Substitutions in a minibinder directed at a MarR-type helix-turn-helix protein

The site posed a mixed chemical problem: a binder had to cover exposed aliphatic side chains while also accommodating positively charged arginines and backbone groups available for hydrogen bonding. The target was an HTH marR-type domain-containing protein from Micrococcales, and the starting design was an 86-residue helical minibinder. No experimental measurements were used, and all structures and binding effects were computational predictions.

Target sequence: MILLEVVHTLRAFRVAGQHQGRHAIAGTQVGVLHCLTRDDARVSDIAKQLVMSTSVVSRAVETLEHDGLVRRRSDQADGRASVISLTEKGRADLAQRYQYVSERFATGLQDWTPAEKEDALRILQRLNTNLDQLTEVLVSDERDNHSA

Starting binder sequence: MSEIIKKLEDIIKNSKDPNEKYIARLQLIQILIAEKDDDKAYENLKELAKNPKLFLINIAYSDDFQKVLDKVEKKGKLESVLESLD

Computed backbone of the complex, before any changes:
């Protein structure tokens, strides 16, 4: 089954990342950093995107802030809510993680034919499009259906 | 402990927010594994797998979810749980 193989692949990347430490491209801290590449956000917005509790995301943000990878600023509309943004160090950290994994992945595929690489890319792009469409529907429904 | 389980089960049953229901079910699974109620944990994990979009997001980013899957895999049950997607 395609989903089972995707699950195994993602878990294999996570295990490999645990051995590499700061080169992981999975996990809650990486998910937070990734969300912030698109836009600055509150903890509640990040939690919604990652389908996690705000307490889990808040703990990850605290660690990232302590490490200098994100920073907070006060929200003018709500003085108690903080907006989280990437620092220059945070952008560099995430870029290094993606670069490291990209290089290891390219090495691992050296014995693939060009046809195999092309097929895999096409299939993965199609899968990503389907997942993006489903994610957009879920987010859009929640914003539009506040009366329940 | 049973009060927490009942609260989570109430959220799973009654919440109108799909993300809230999903998060509550993951929390329930973690408690059930900690209490060694593995059969109920596997049943609830099969229910999470029925929403493949949220399942994949959690696999990529949720450290808690990965810990759950690691324990299920060490018991040799991960493939059995995921077959419910068929």
């Amino acid at each position: 089954m395609i989903l089972l193989e995707v699950v195994h692949t993602l878990r294999a990347f996570r295990v490999a990342g645990q051995h590499q430490g700061r080169h992981a491209i999975a996990g809650t801290q990486v998910g937070v950093l990734h969300c912030l590449t698109r836009d600055d956000a509150r903890v509640s917005d990040i939690a919604k995107q990652l389908v996690m509790s705000t307490s889990v995301v808040s703990r990850a943000v605290e660690t990232l802030e302590h490490d200098g990878l994100v920073r907070r600023r006060s929200d003018q509309a709500d003085g108690r809510a903080s907006v989280i943004s990437l620092t220059e160090k945070g952008r560099a950290d995430l870029a290094q993680r993606y670069q490291y994994v990209s290089e290891r992945f390219a090495t691992g595929l050296q014995d693939w034919t060009p046809a195999e690489k092309e097929d895999a890319l096409r299939i993965l792009q199609r899968l990503n499009t389907n997942l993006d469409q489903l994610t957009e529907v879920l987010v859009s429904d929640e914003r539009d259906n506040h009366s329940a | 402990m049973s009060e927490i389980i009942k609260k989570l089960e109430d959220i799973i049953k009654n919440s109108k927010d799909p993300n809230e229901k999903y998060i509550a079910r993951l929390q329930l699974i973690q408690i059930l594994i900690a209490e060694k109620d593995d059969d109920k944990a596997y049943e609830n994990l099969k229910e999470l797998a029925k929403n493949p979009k949220l399942f994949l997001i959690n696999i990529a980013y949720s450290d808690d979810f990965q810990k759950v899957l690691d324990k299920v895999e060490k018991k040799g049950k991960l493939e059995s749980v995921l077959e419910s997607l068929d």

In the starting model, binder F55, L56 and I59 of helix 4 and L82 of helix 6 covered target L3, L4, V6, V7 and L10. Binder helix 5 faced target R11 and R14, while binder helix 2 lay against target V51 and M52. Each mutant was made from, and compared with, the running best.

Mutant 1. The predicted affinity class for Y61F was unaltered. In binder helix 4, Y61 had packed against target G27, G31 and L50 and hydrogen-bonded to T28 through its backbone. Phenylalanine preserved all of this and also touched target V30. The tyrosine hydroxyl therefore seemed dispensable, and the starting design remained the running best.

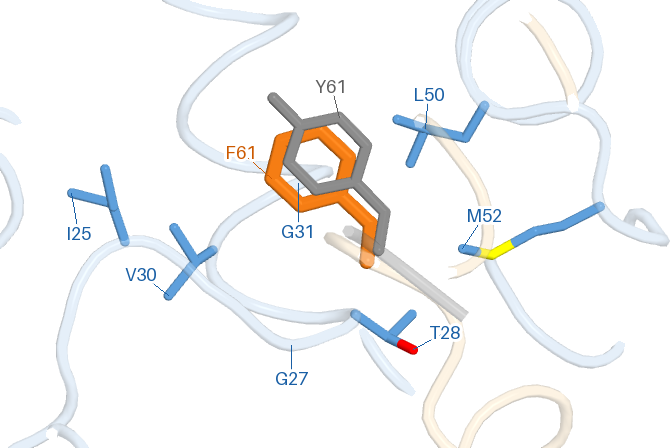
Y61F near target G27, T28, V30, G31 and L50, with the old side chain in gray, the new one in orange and target residues in blue. These views use one predicted model apiece and draw its polar contacts as dashes; a bond that most other predictions lack is treated as absent in the text.

Mutant 2. Variant Y61W behaved as an improved binder in the predictions. Tryptophan kept the backbone bonds to target T28 and the packing on G31 and L50, gave up G27, and extended to V30 and H34. Elsewhere, binder N58 gained hydrogen bonds to the target backbone at L50 and V51, while binder N19 lost its packing on V51. The larger indole probably filled this recess better than either single ring had. Y61W was carried forward.

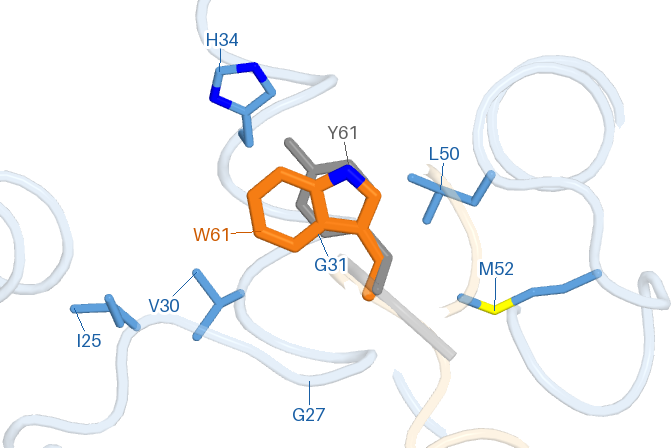
Y61W among target V30, G31, H34 and L50.

Mutant 3. With Y22F and N51Q applied, predicted binding was enhanced. Binder position 22, in helix 2, packed on target V51 with either ring, and binder loop position 51 had no persistent target contact with either amide. Binder N19 recovered its packing on V51, and N58 lost its bond to the target L50 backbone. A less polar ring might suit the valine, but the contacts did not clearly explain the gain, and neither substitution was tested alone. Both were carried forward.

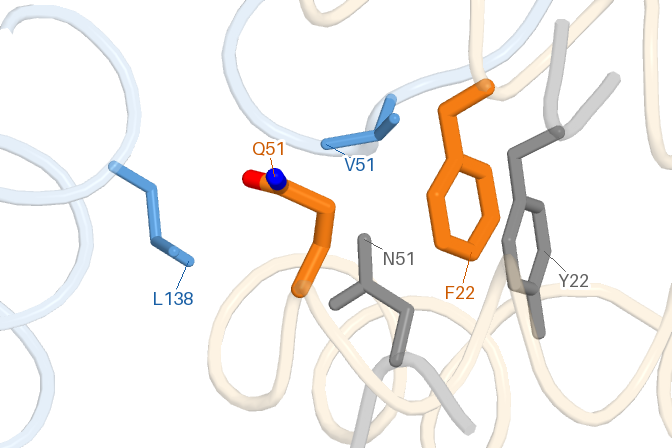
Y22F and N51Q, shown with target V51 and L138.

Mutant 4. The I23M/L82F variant was predicted to be a far worse binder than the running best. In binder helix 2, methionine retained the contacts of I23 with target V51 and M52 but lost S53. In helix 6, phenylalanine added target M1 and L3 to the L4 and V7 contacts of L82. Binder N58 also lost its bond to the target V51 backbone. Either a flexible methionine or a bulky ring could have disturbed the fit, and the pair was discarded.

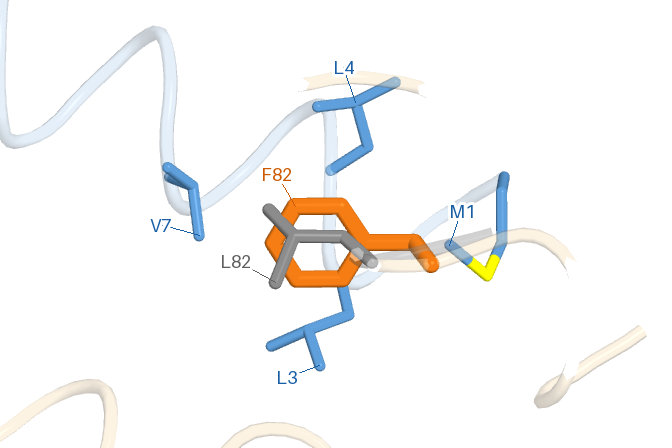
L82F beside target M1, L3, L4 and V7.

Mutant 5. For L85M, the computed affinity class was unaltered. L85, in binder helix 6, had made no lasting target contact, whereas methionine reached target L3 and V7, and binder L56 also picked up V7. Further packing at the edge of an already covered hydrophobic patch apparently added little. The substitution was not retained.

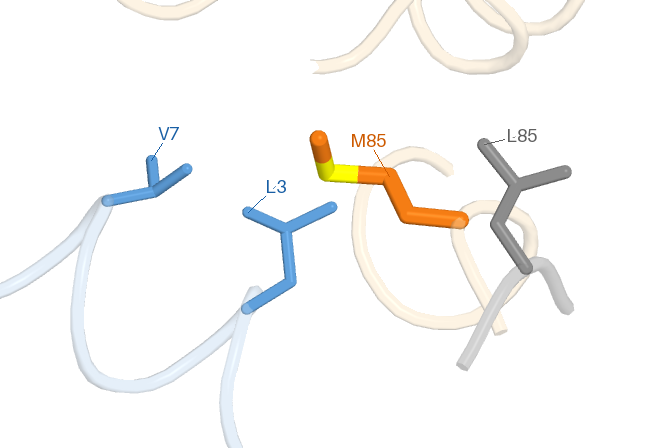
L85M next to target L3 and V7.

Mutant 6. Variant I59G/S62P was modelled as a severely compromised binder. I59, in binder helix 4, had packed on target L10 and R11, and the loop residue S62 had only grazed target R14, T28 and M52. The mutant could not be placed reliably on the target, so its contacts were unknown. Glycine removes a hydrophobic side chain and destabilizes helices, while proline restricts the backbone and lacks an amide hydrogen. Either could have been responsible, and neither was kept.

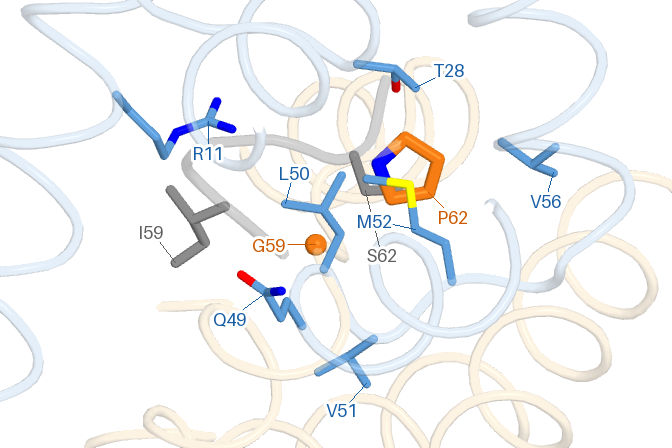
I59G and S62P laid onto the earlier design's pose, with target R11, T28, L50, V51 and M52.

Mutant 7. With I57M and E83F applied, binding was expected to be reduced. I57, in binder helix 4, had packed on target L50 and V51, but methionine held only V51. Position 83, in helix 6, had no consistent target contact before or after. Binder D63 gained packing on target G27, but binder N19, N58 and A60 lost hydrogen bonds to target K48, V51 and R14, respectively. Loosened packing around L50 was a plausible cause, although an exposed phenylalanine could also have contributed. The pair was dropped.

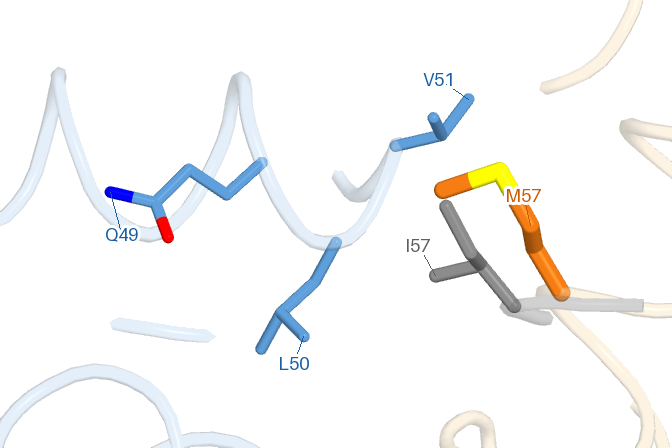
I57M facing target Q49, L50 and V51.

Mutant 8. The P18G/S62V variant was computed to bind far more poorly than the running best. P18, in binder helix 2, had not engaged the target stably, and S62 had brushed target R14, T28 and M52. Again, no reliable bound arrangement emerged. Position 62 had now changed in two severely impaired mutants, suggesting that the turn between binder helices 4 and 5 suited a small serine. Each mutant carried a second substitution, however, and glycine might have loosened helix 2 here. Both changes were discarded.

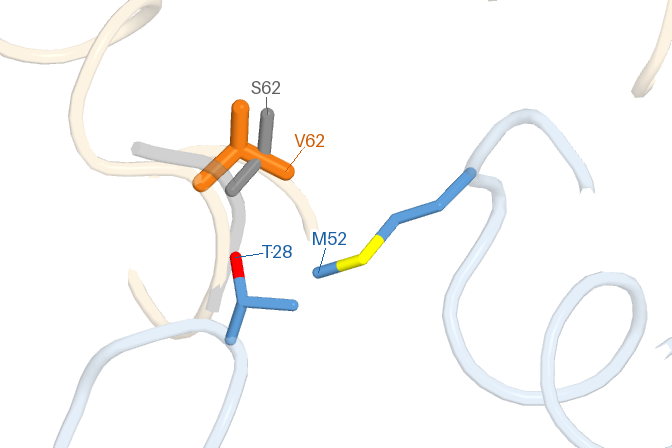
S62V near target T28 and M52.

Mutant 9. The modelled affinity class for L56F/A60I was unaltered. Both positions lay in binder helix 4. L56 had packed on target L3 in the running best, and phenylalanine also reached V6, L10 and L131. Isoleucine at 60 added packing on target L10 while preserving the backbone bonds to R14 and G27. This face seemed to have room for larger hydrophobic groups, but the pair brought no net benefit and was not retained.

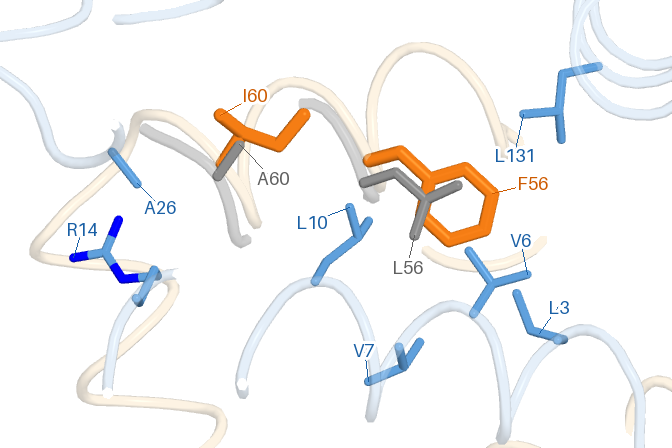
L56F and A60I with target L3, V6, L10, R14 and L131.

Mutant 10. Variant K21L/Q51Y behaved computationally as a binder equivalent to the running best. Neither binder position 21, in helix 2, nor binder loop position 51 held a target contact before or after substitution. The added hydrophobic surface presumably found no partner, and the running best stood.

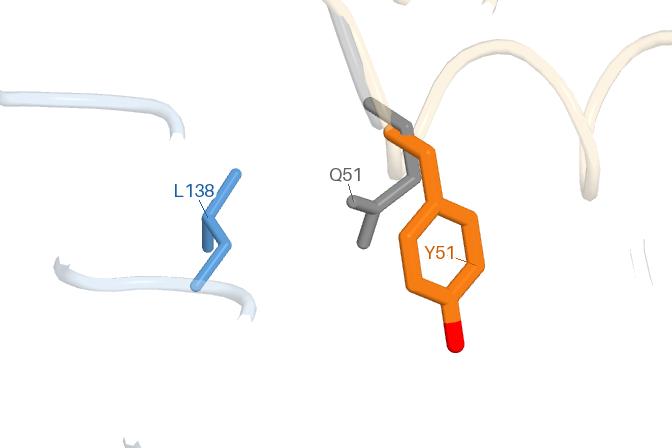
Q51Y, shown with target L138.

Mutant 11. With Q66W applied, predicted binding was reduced. Q66, in binder helix 5, had hydrogen-bonded to target R11 and packed on R11 and R14. Tryptophan still lay against both arginines but lost the hydrogen bond, and binder L69 lost its packing on R11. Although an indole can stack on arginine, this position appeared to favor an oxygen that could accept a bond from the guanidinium group. Q66W was rejected.

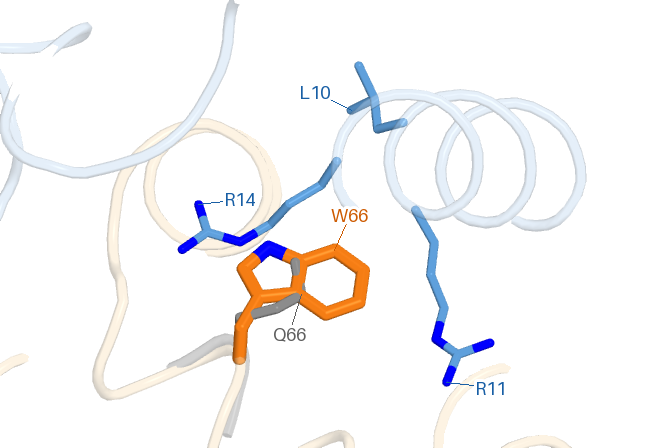
Q66W against target L10, R11 and R14.

Mutant 12. The I59V/Q66E variant was predicted to be a better binder than the running best. Glutamate at 66 replaced the hydrogen bond to target R11 with a salt bridge and still packed on R14. Valine at 59 kept target L10 and exchanged R11 for V7. Binder D63 gained packing on target A26 and a bond to the G27 backbone, whereas binder A60 lost its G27 bond, W61 its A26 contact and D70 its R11 salt bridge. Charge pairing and a more fully aliphatic setting for residue 59 were both plausible explanations, but their effects were not separated. Both substitutions were carried forward.

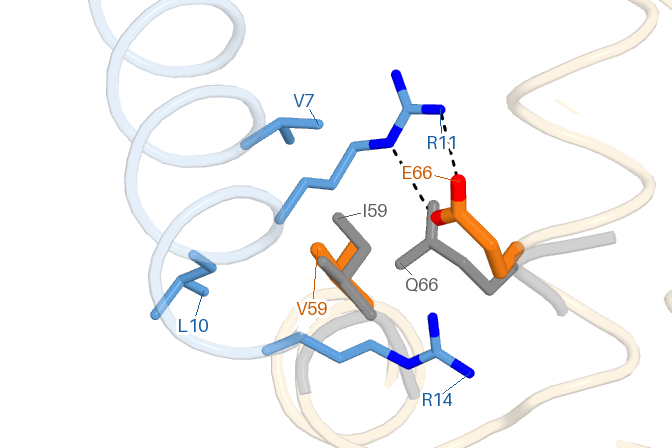
I59V and Q66E beside target V7, L10, R11 and R14.

Mutant 13. The predicted affinity class for F22L/E83Q was severely compromised. Leucine at binder position 22 still packed on target V51, and glutamine at 83 settled against target M1, which glutamate had only skimmed. Binder A60 and W61 regained their contacts with target G27 and A26, while D63 lost its own, and N58 lost its bond to the target V51 backbone. Removing the aromatic ring may have shifted the binder, but these modest changes did not account for so large a decline. Neither substitution was kept.

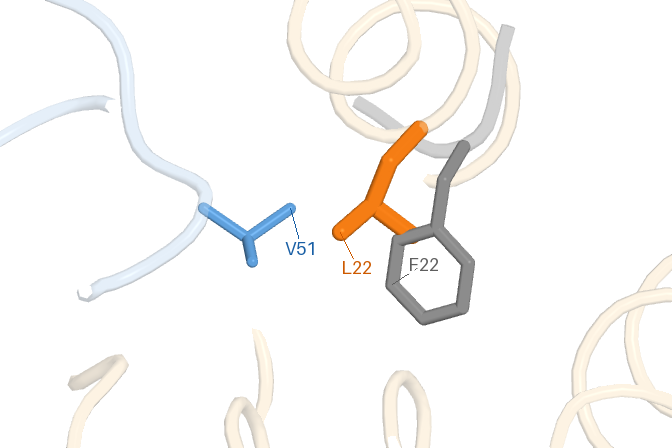
F22L next to target V51.

Mutant 14. Variant N19R/I23V was modelled as equivalent in binding to the running best. Like asparagine, arginine at binder position 19 bonded to the target K48 backbone and packed on V51. It also packed on target K48 and E142 and formed a salt bridge with the latter. Valine at 23 retained target V51 and M52 and added S53. The salt bridge may have been too exposed to water to contribute much, and the pair was not adopted.

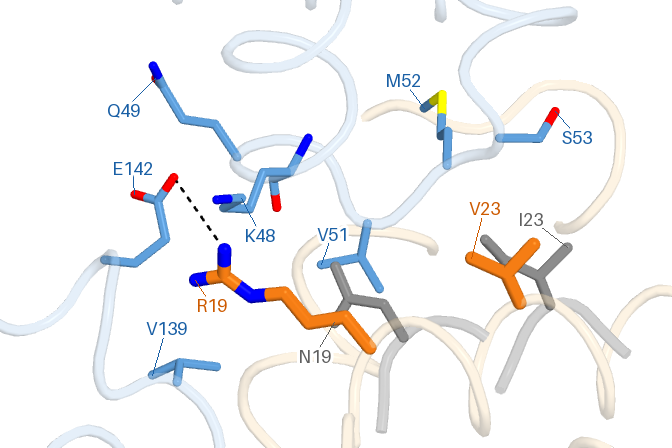
N19R and I23V with target K48, V51, M52, S53 and E142.

Mutant 15. With N19K applied, binding was expected to be maintained. Lysine reproduced the hydrogen bond to the target K48 backbone and the packing on V51. This helix 2 position thus seemed to accept polar donors of different length and charge. Asparagine was retained.

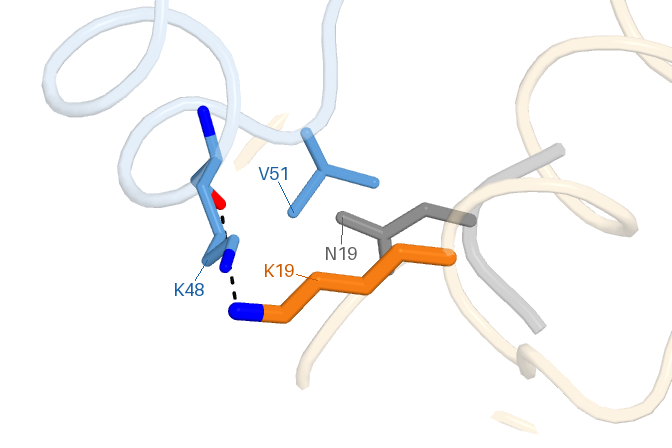
N19K beside target K48 and V51.

Mutant 16. The I23V variant was predicted to be as good a binder as the running best. Valine again covered target V51 and M52 and touched S53, while binder K16 gained a contact with target H146. The shorter branched side chain evidently sufficed, which also suggested that I23V had not masked a benefit of N19R in mutant 14. The running best was unchanged.

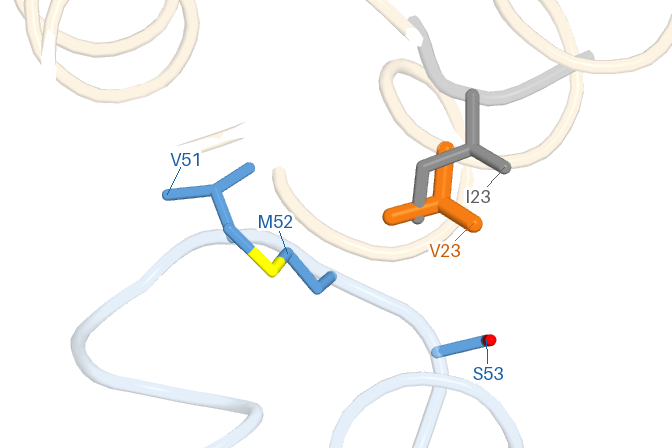
I23V against target V51, M52 and S53.

The best design overall was mutant 12, which carried Y22F, N51Q, I59V, Y61W and Q66E. It was predicted to bind far better than the starting design, with a confidently modelled interface.

Final binder sequence: MSEIIKKLEDIIKNSKDPNEKFIARLQLIQILIAEKDDDKAYENLKELAKQPKLFLINVAWSDDFEKVLDKVEKKGKLESVLESLD

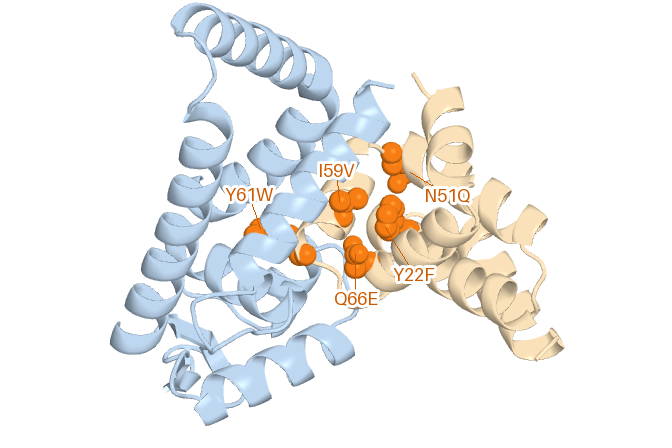
The final complex, with the target in pale blue, the binder in pale orange and side chains that differ from the start as orange spheres.

Overall, the predictions favored tryptophan at binder position 61, against target V30, G31, H34 and L50, the only gain traced to a single substitution. They favored hydrophobic residues at binder 55, 56, 59 and 82 over the target face from L3 to L10, where extra bulk brought no benefit. Target R11 and R14 were matched by the carboxylates of binder D63, E66 and E73, with D63 also bonding to target G27 and T28. Around target L50, V51 and M52, the preferred designs had phenylalanine at binder 22, isoleucine or valine at 23, isoleucine at 57, and hydrogen-bond donors at 19 and 58 for the target backbone. The predictions argued against tryptophan at binder 66. On the less certain evidence of paired substitutions, they also discouraged replacing S62, placing glycine at 18 or 59, leucine at 22, methionine at 23 or 57, or phenylalanine at 82, and changing E83.